Interviewer: The target is the RRM domain of mouse G-rich sequence factor 1: GVVRLRGLPYSCNEKDIVDFFAGLNIVDITFVMDYRGRRKTGEAYVQFEEPEMANQALLKHREEIGNRYIEIFPSRR

The starting binder is a nanobody: QLQLVESGGGLVQAGGSMRLSCAASRNISSDLIGWHRQAPGKQRELVAKILITSIRYADSVKGRFTISRDNTKNTVYLQMNSLKVEDTAVYYCAAVDFELEEEYWGQGTQVTVSS

Here is the predicted structure of the unmutated complex.
């Protein structure tokens, strides 16, 4: 189960994502980089161990990291 | 397009109960549906949300409020028990359409809890 995050602070790191999804088992985190691979765009893909964990992650839509509301969408990859 | 219409608000005594309804213009069984509230002079805050069978409540309402859904009526409910004056607010229903990546809001229903 994979979700796409949007609206992340550019300073957001993997620990921030892990903390945000505390209690959900993350298999992979991929930050979306700009066209040249130099800067984070504020999006990331997060793969969870089980599909139900992705549904729980979707439930956190519009919760905050720092002072930013994070949008969470299903991903088809 | 998704239209959401809240109903069921009004005046209630502290300690009382009230049920809010949110009627949707289409099937919402796959959408993230939530109740939010905004008291005068305060920021809008989450009250409860539901996705499929998964539910999350704000700490301030846990054990007192229950969100539920009737998919045959395209309606989401908020049962509010043990109401406090602090629960006074305009209550809004909101839906996230994950396919369109759009958010829809109702116009709100006033809940006033008197001591």
């Amino acid at each position: 189960g994979v979700v796409r995050l949007r609206g992340l602070p550019y300073s957001c790191n993997e620990k921030d994502i892990v903390d945000f999804f505390a209690g959900l088992n993350i298999v992979d985190i991929t930050f979306v980089m700009d066209y040249r691979g130099r800067r984070k765009t504020g999006e990331a893909y997060v793969q969870f161990e089980e599909p139900e964990m992705a549904n729980q992650a979707l439930l956190k839509h519009r919760e905050e990291i720092g002072n930013r509301y994070i949008e969470i969408f299903p991903s088809r990859r | 397009q998704l239209q959401l219409v809240e109903s069921g608000g009004g005046l209630v005594q502290a300690g009382g109960s009230m049920r809010l309804s949110c009627a949707a213009s289409r099937n919402i069984s796959s959408d993230l549906i939530g109740w939010h509230r905004q008291a005068p002079g305060k920021q809008r805050e989450l009250v409860a949300k539901i996705l499929i069978t998964s539910i999350r409540y704000a700490d301030s309402v846990k054990g007192r409020f229950t969100i539920s859904r009737d998919n045959t009526k395209n309606t989401v409910y908020l049962q509010m028990n043990s109401l406090k004056v602090e629960d006074t607010a305009v209550y809004y229903c909101a839906a996230v359409d994950f396919e369109l990546e759009e958010e829809y809001w109702g116009q709100g229903t006033q809940v006033t809890v008197s001591s």

Where do they meet?

Designer: On a target helix running through Asn55, Leu58 and Leu59, the loop residue His61, and strands bearing Arg6, Arg62, Glu63, Phe73 and Pro74. The nanobody's CDR2 lies against the helix, CDR1 touches near the loop, and CDR3 reaches the strands. Numbering is sequential along each chain, not by an antibody scheme. Every structure and outcome here is computed, and nothing is measured.

Interviewer: What does the nanobody mutation Val96Gln do?

Designer: Val96, in CDR3, rests against target His61. The change is predicted to be neutral. Glutamine keeps that contact and adds a hydrogen bond to the histidine, which may only repay the cost of taking an amide out of water. Valine stays.

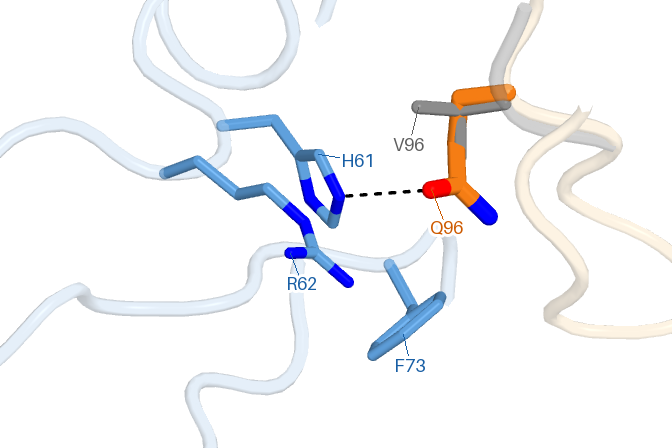
Val96Gln beside target His61, Arg62 and Phe73, with the old side chain gray, the new one orange and target residues blue. The close-ups each come from a single predicted structure, whose polar contacts are dashed; a bond that most other predictions lack is treated as absent in the text.

Interviewer: And Lys49Glu, in CDR2?

Designer: Lys49 lies against target Leu59, hydrogen-bonds to its backbone and forms a salt bridge with target Glu63. The mutation is expected to hurt. No reliable binding pose emerges, plausibly because glutamate cannot donate that hydrogen bond and would repel Glu63.

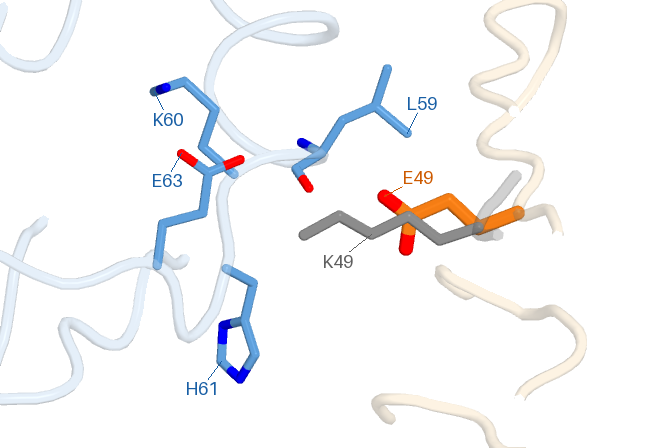
Lys49Glu with target Leu59, Lys60, His61 and Glu63.

Interviewer: What about Leu51Tyr + Ile55Thr + Arg56Asn + Glu103Asp?

Designer: Leu51 touches target Leu58, and Ile55 grazes target Leu59. Arg56 meets target Leu59 and pairs with Glu63, but sits near the target's positive Lys60. Glu103 pairs with target Arg62.

Together, the mutations are expected to enhance affinity greatly, and this mutant becomes the parent sequence. Tyr51 spans target Asn55 and Leu58, Thr55 and Asn56 only brush the helix, and Asp103 keeps the salt bridge. Broader packing and less charge repulsion may both contribute, but no single mutation can take the credit.

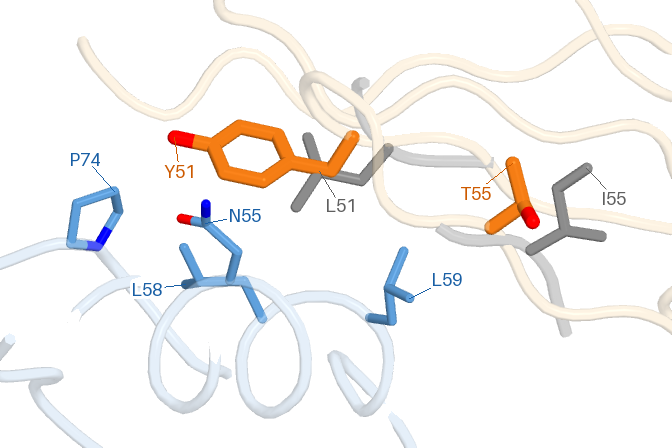
Leu51Tyr + Ile55Thr with target Asn55, Leu58, Leu59 and Pro74.

Interviewer: How does Ser54Ala fare on that background?

Designer: Ser54 hydrogen-bonds to target Gln56 and touches target Leu59. Alanine is predicted to be beneficial and is carried forward. It nestles against target Asn55, Gln56 and Leu59, while binder Ile52 gains contact with target Asn55, and binder Phe98 with target His61. A close nonpolar fit seems worth more here than the hydrogen bond.

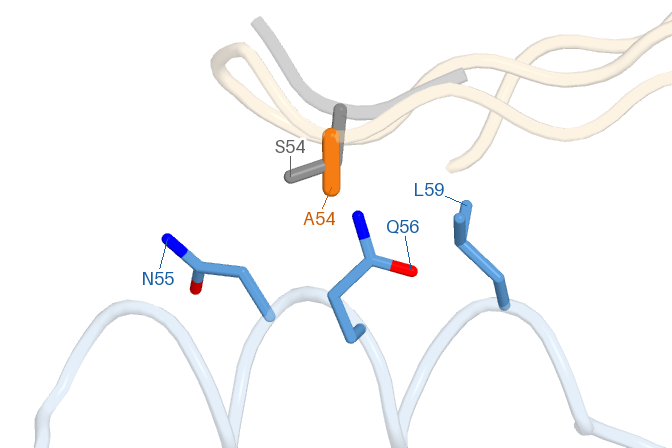
Ser54Ala with target Asn55, Gln56 and Leu59.

Interviewer: What happens with Leu32Ile, in CDR1?

Designer: Leu32 contacts target Leu59 and His61. Predicted affinity hardly moves, so leucine stays. Isoleucine keeps only Leu59, which binder Tyr51 now also reaches, so the packing changes may cancel.

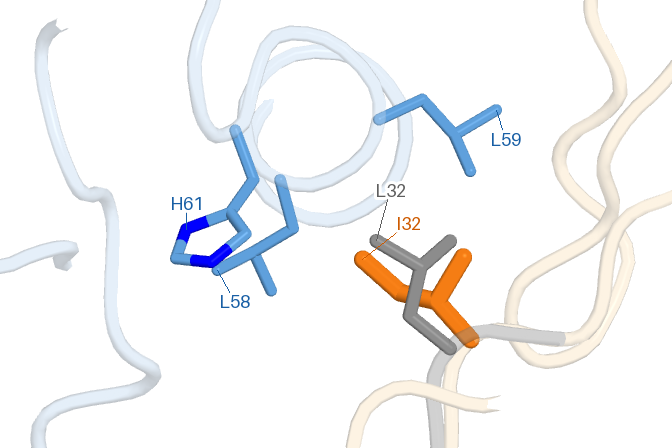
Leu32Ile with target Leu58, Leu59 and His61.

Interviewer: And Asp103Gln, in CDR3?

Designer: Asp103 makes the salt bridge to target Arg62. Glutamine is expected to reduce affinity. It still hydrogen-bonds to the arginine, but that probably cannot replace a charge pair. Binder Glu101 also loses its bridge to target Arg4.

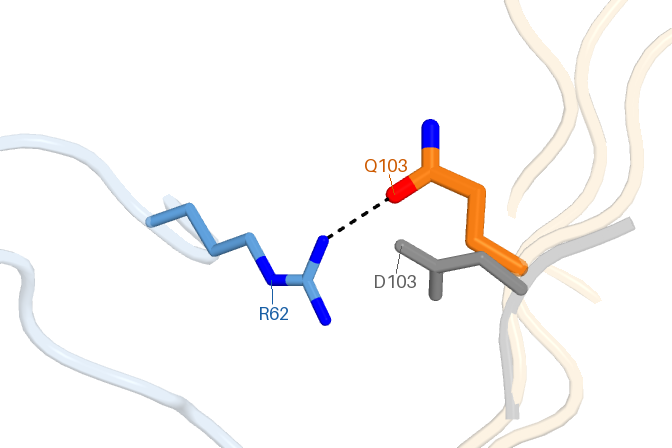
Asp103Gln beside target Arg62.

Interviewer: What does Tyr51Phe show?

Designer: Tyr51 lies across target Asn55 and Leu58. Removing its hydroxyl is predicted to be deleterious. Phenylalanine touches the same pair, but binder Ile52 parts from target Asn55, and binder Phe98 from target His61. The hydroxyl may help seat the loops, although no hydrogen bond to the target is evident for it.

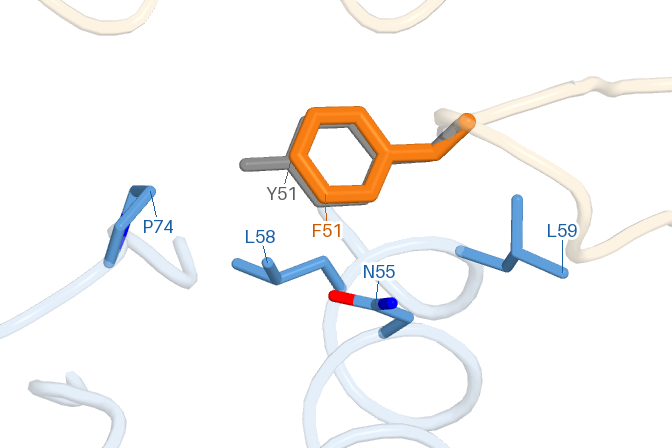
Tyr51Phe with target Asn55, Leu58, Leu59 and Pro74.

Interviewer: How about Asp103Leu?

Designer: This also replaces the aspartate paired with target Arg62, and it is expected to hurt. Leucine finds no lasting contact with the target. Taken with the glutamine mutant, that suggests the negative charge is what matters.

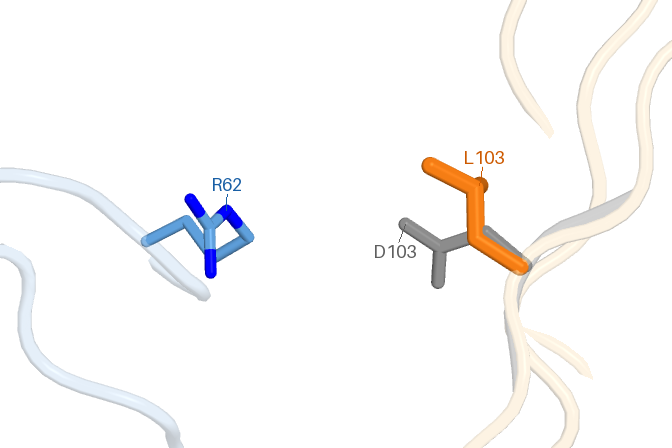
Asp103Leu beside target Arg62.

Interviewer: And Ala54Ile?

Designer: Ala54 sits against target Asn55, Gln56 and Leu59. The prediction is that isoleucine is deleterious. It touches the same residues, but the contacts of binder Ile52 with target Asn55 and binder Phe98 with target His61 disappear. Its bulk may nudge the nanobody out of place.

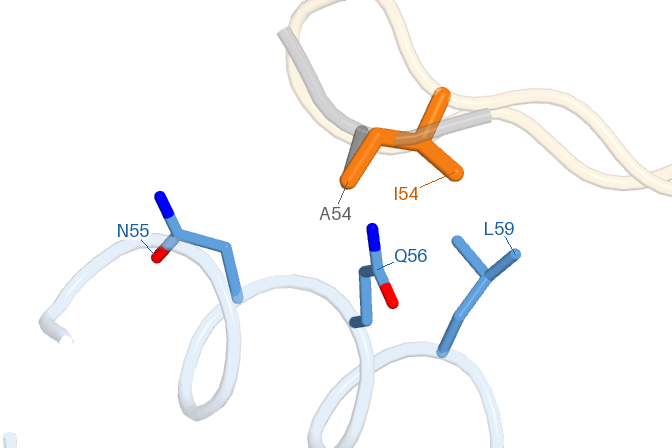
Ala54Ile with target Asn55, Gln56 and Leu59.

Interviewer: What comes of Ala54Thr + Thr55Lys + Val96Asn + Glu101Gly?

Designer: Ala54 fits against the target helix, Thr55 skims it, and Val96 touches target His61. Glu101 bridges to target Arg4 and Arg6 and leans on target Phe73. This set is expected to hurt badly, and the complex cannot be modelled with confidence. Losing the glutamate's charge pairs is a plausible cause, but the mutations cannot be judged separately.

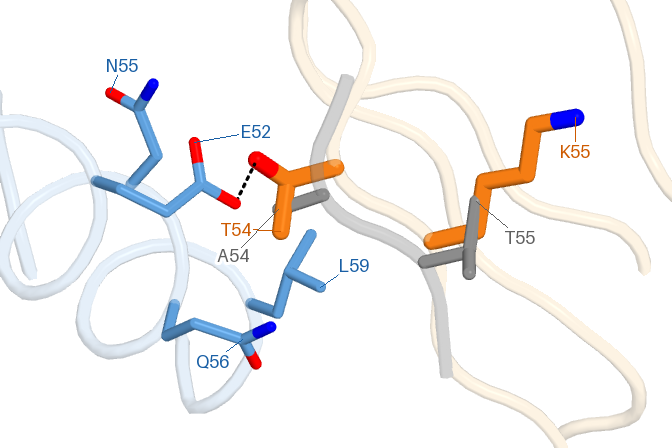
Ala54Thr + Thr55Lys with target Glu52, Asn55, Gln56 and Leu59.

Interviewer: What about Ile50Lys, in CDR2?

Designer: Ile50 makes only glancing contact with target Leu59. Lysine is expected to reduce affinity. Its own contact is just as faint, but binder Lys49 gains a hydrogen bond to the backbone of target His61, while binder Ile52 and Phe98 lose target Asn55 and His61, respectively. The effect may be indirect, through the loop's shape.

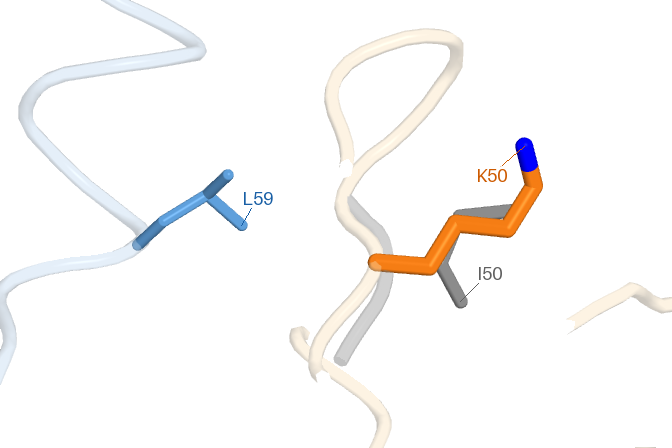
Ile50Lys near target Leu59.

Interviewer: And Lys49Tyr + Ala54Gln + Val96Ala + Phe98Ile?

Designer: Lys49 holds target Leu59 and Glu63, Ala54 meets the helix, and Val96 meets target His61. Phe98 covers target Leu58, His61, Phe73 and Pro74. The combination is predicted to be strongly deleterious, with no trustworthy pose. The earlier single mutants make positions 49 and 54 suspects, though neither is isolated here.

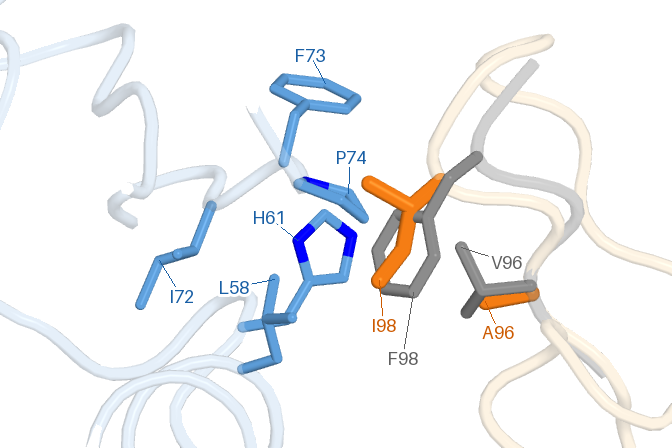
Phe98Ile + Val96Ala laid onto the parent sequence's pose, with target Leu58, His61, Ile72, Phe73 and Pro74.

Interviewer: How does Tyr51Lys compare with the parent sequence?

Designer: The tyrosine rests on target Asn55 and Leu58. Lysine is expected to reduce affinity sharply. It reaches both and even hydrogen-bonds to Asn55, so the contacts alone don't explain the result. A flexible, charged chain may cover Leu58 less well than a ring.

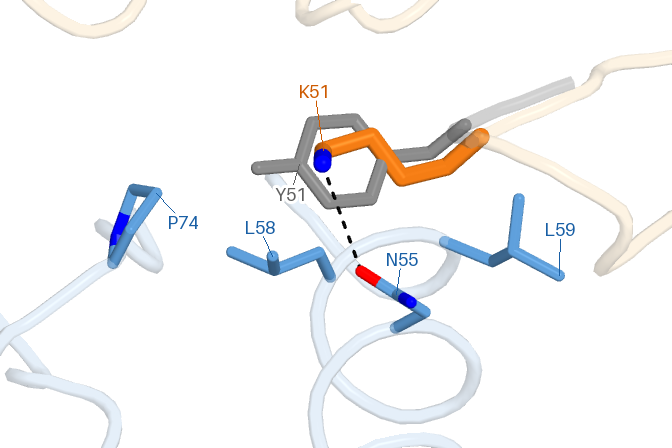
Tyr51Lys with target Asn55, Leu58, Leu59 and Pro74.

Interviewer: And Val96Leu?

Designer: Valine's partner is target His61. This mutant comes out neutral in the predictions and is not kept. Leucine retains the contact, while binder Phe98 loses it, and binder Glu101 leaves target Arg4 and nears target Glu71. Extra bulk appears to add nothing overall.

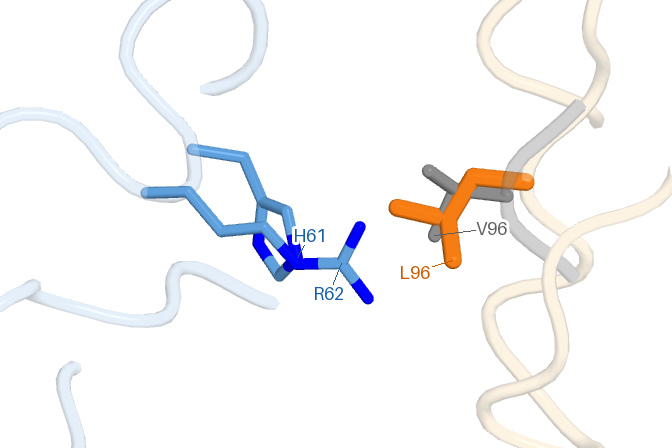
Val96Leu with target His61 and Arg62.

Interviewer: What does Asn56Ala do?

Designer: Asn56 scarcely reaches target Leu59. Alanine is expected neither to help nor to hurt. It is equally peripheral, suggesting that the amide contributes little. The parent sequence is unchanged.

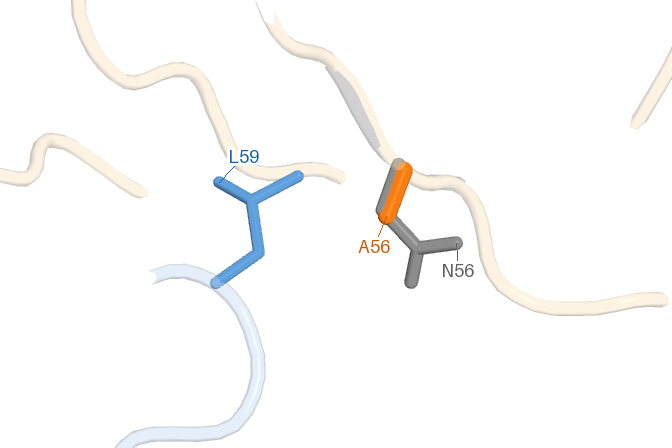
Asn56Ala near target Leu59.

Interviewer: And Phe98Leu?

Designer: Phe98 lies over target Leu58, His61, Phe73 and Pro74. Leucine is expected to help, and it joins the parent sequence. It keeps all of those but His61. Binder Val96 also loses that histidine, and binder Glu101 gives up target Arg4 and approaches the like-charged target Glu71. These changes don't explain the gain, though leucine may simply fit the hydrophobic patch more comfortably.

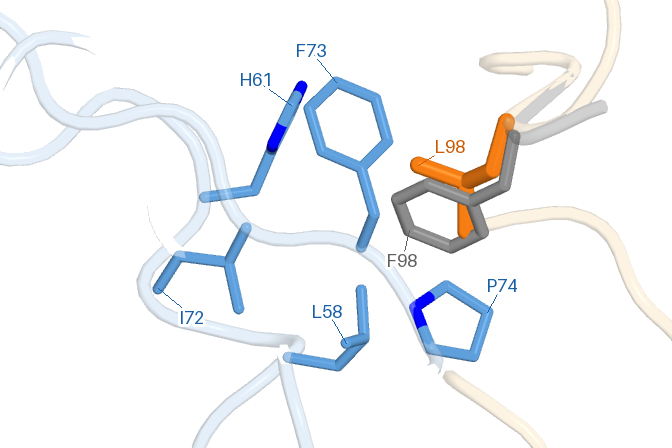
Phe98Leu with target Leu58, His61, Ile72, Phe73 and Pro74.

Interviewer: Which design is best overall?

Designer: The one with Leu51Tyr + Ser54Ala + Ile55Thr + Arg56Asn + Phe98Leu + Glu103Asp. Its interface is modelled confidently, and it is predicted to bind far better than the start.

Its sequence is: QLQLVESGGGLVQAGGSMRLSCAASRNISSDLIGWHRQAPGKQRELVAKIYITATNYADSVKGRFTISRDNTKNTVYLQMNSLKVEDTAVYYCAAVDLELEEDYWGQGTQVTVSS

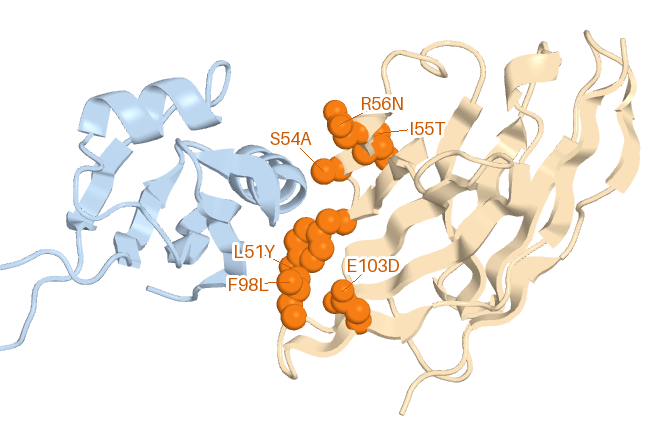
The final complex, with the target pale blue, the binder pale orange and side chains that differ from the start as orange spheres.

Interviewer: So what does this target want from a binder?

Designer: Along the target helix, the predictions favor tyrosine at binder position 51 and a small alanine at 54, with Lys49 engaging the target's Leu59 backbone and Glu63. In CDR3, they favor leucine at 98 against target Leu58, Phe73 and Pro74, and an acid at 103 for target Arg62. Binder Glu101 pairs with target Arg6, though it is never changed alone. Positions 32, 56 and 96 tolerate the single mutations tried.

The predictions argue against reversing the charge at 49, removing it at 103, adding bulk at 54, dropping the hydroxyl at 51, or placing lysine at 50 or 51. They tend to favor close fit and matched charges over extra hydrogen bonds.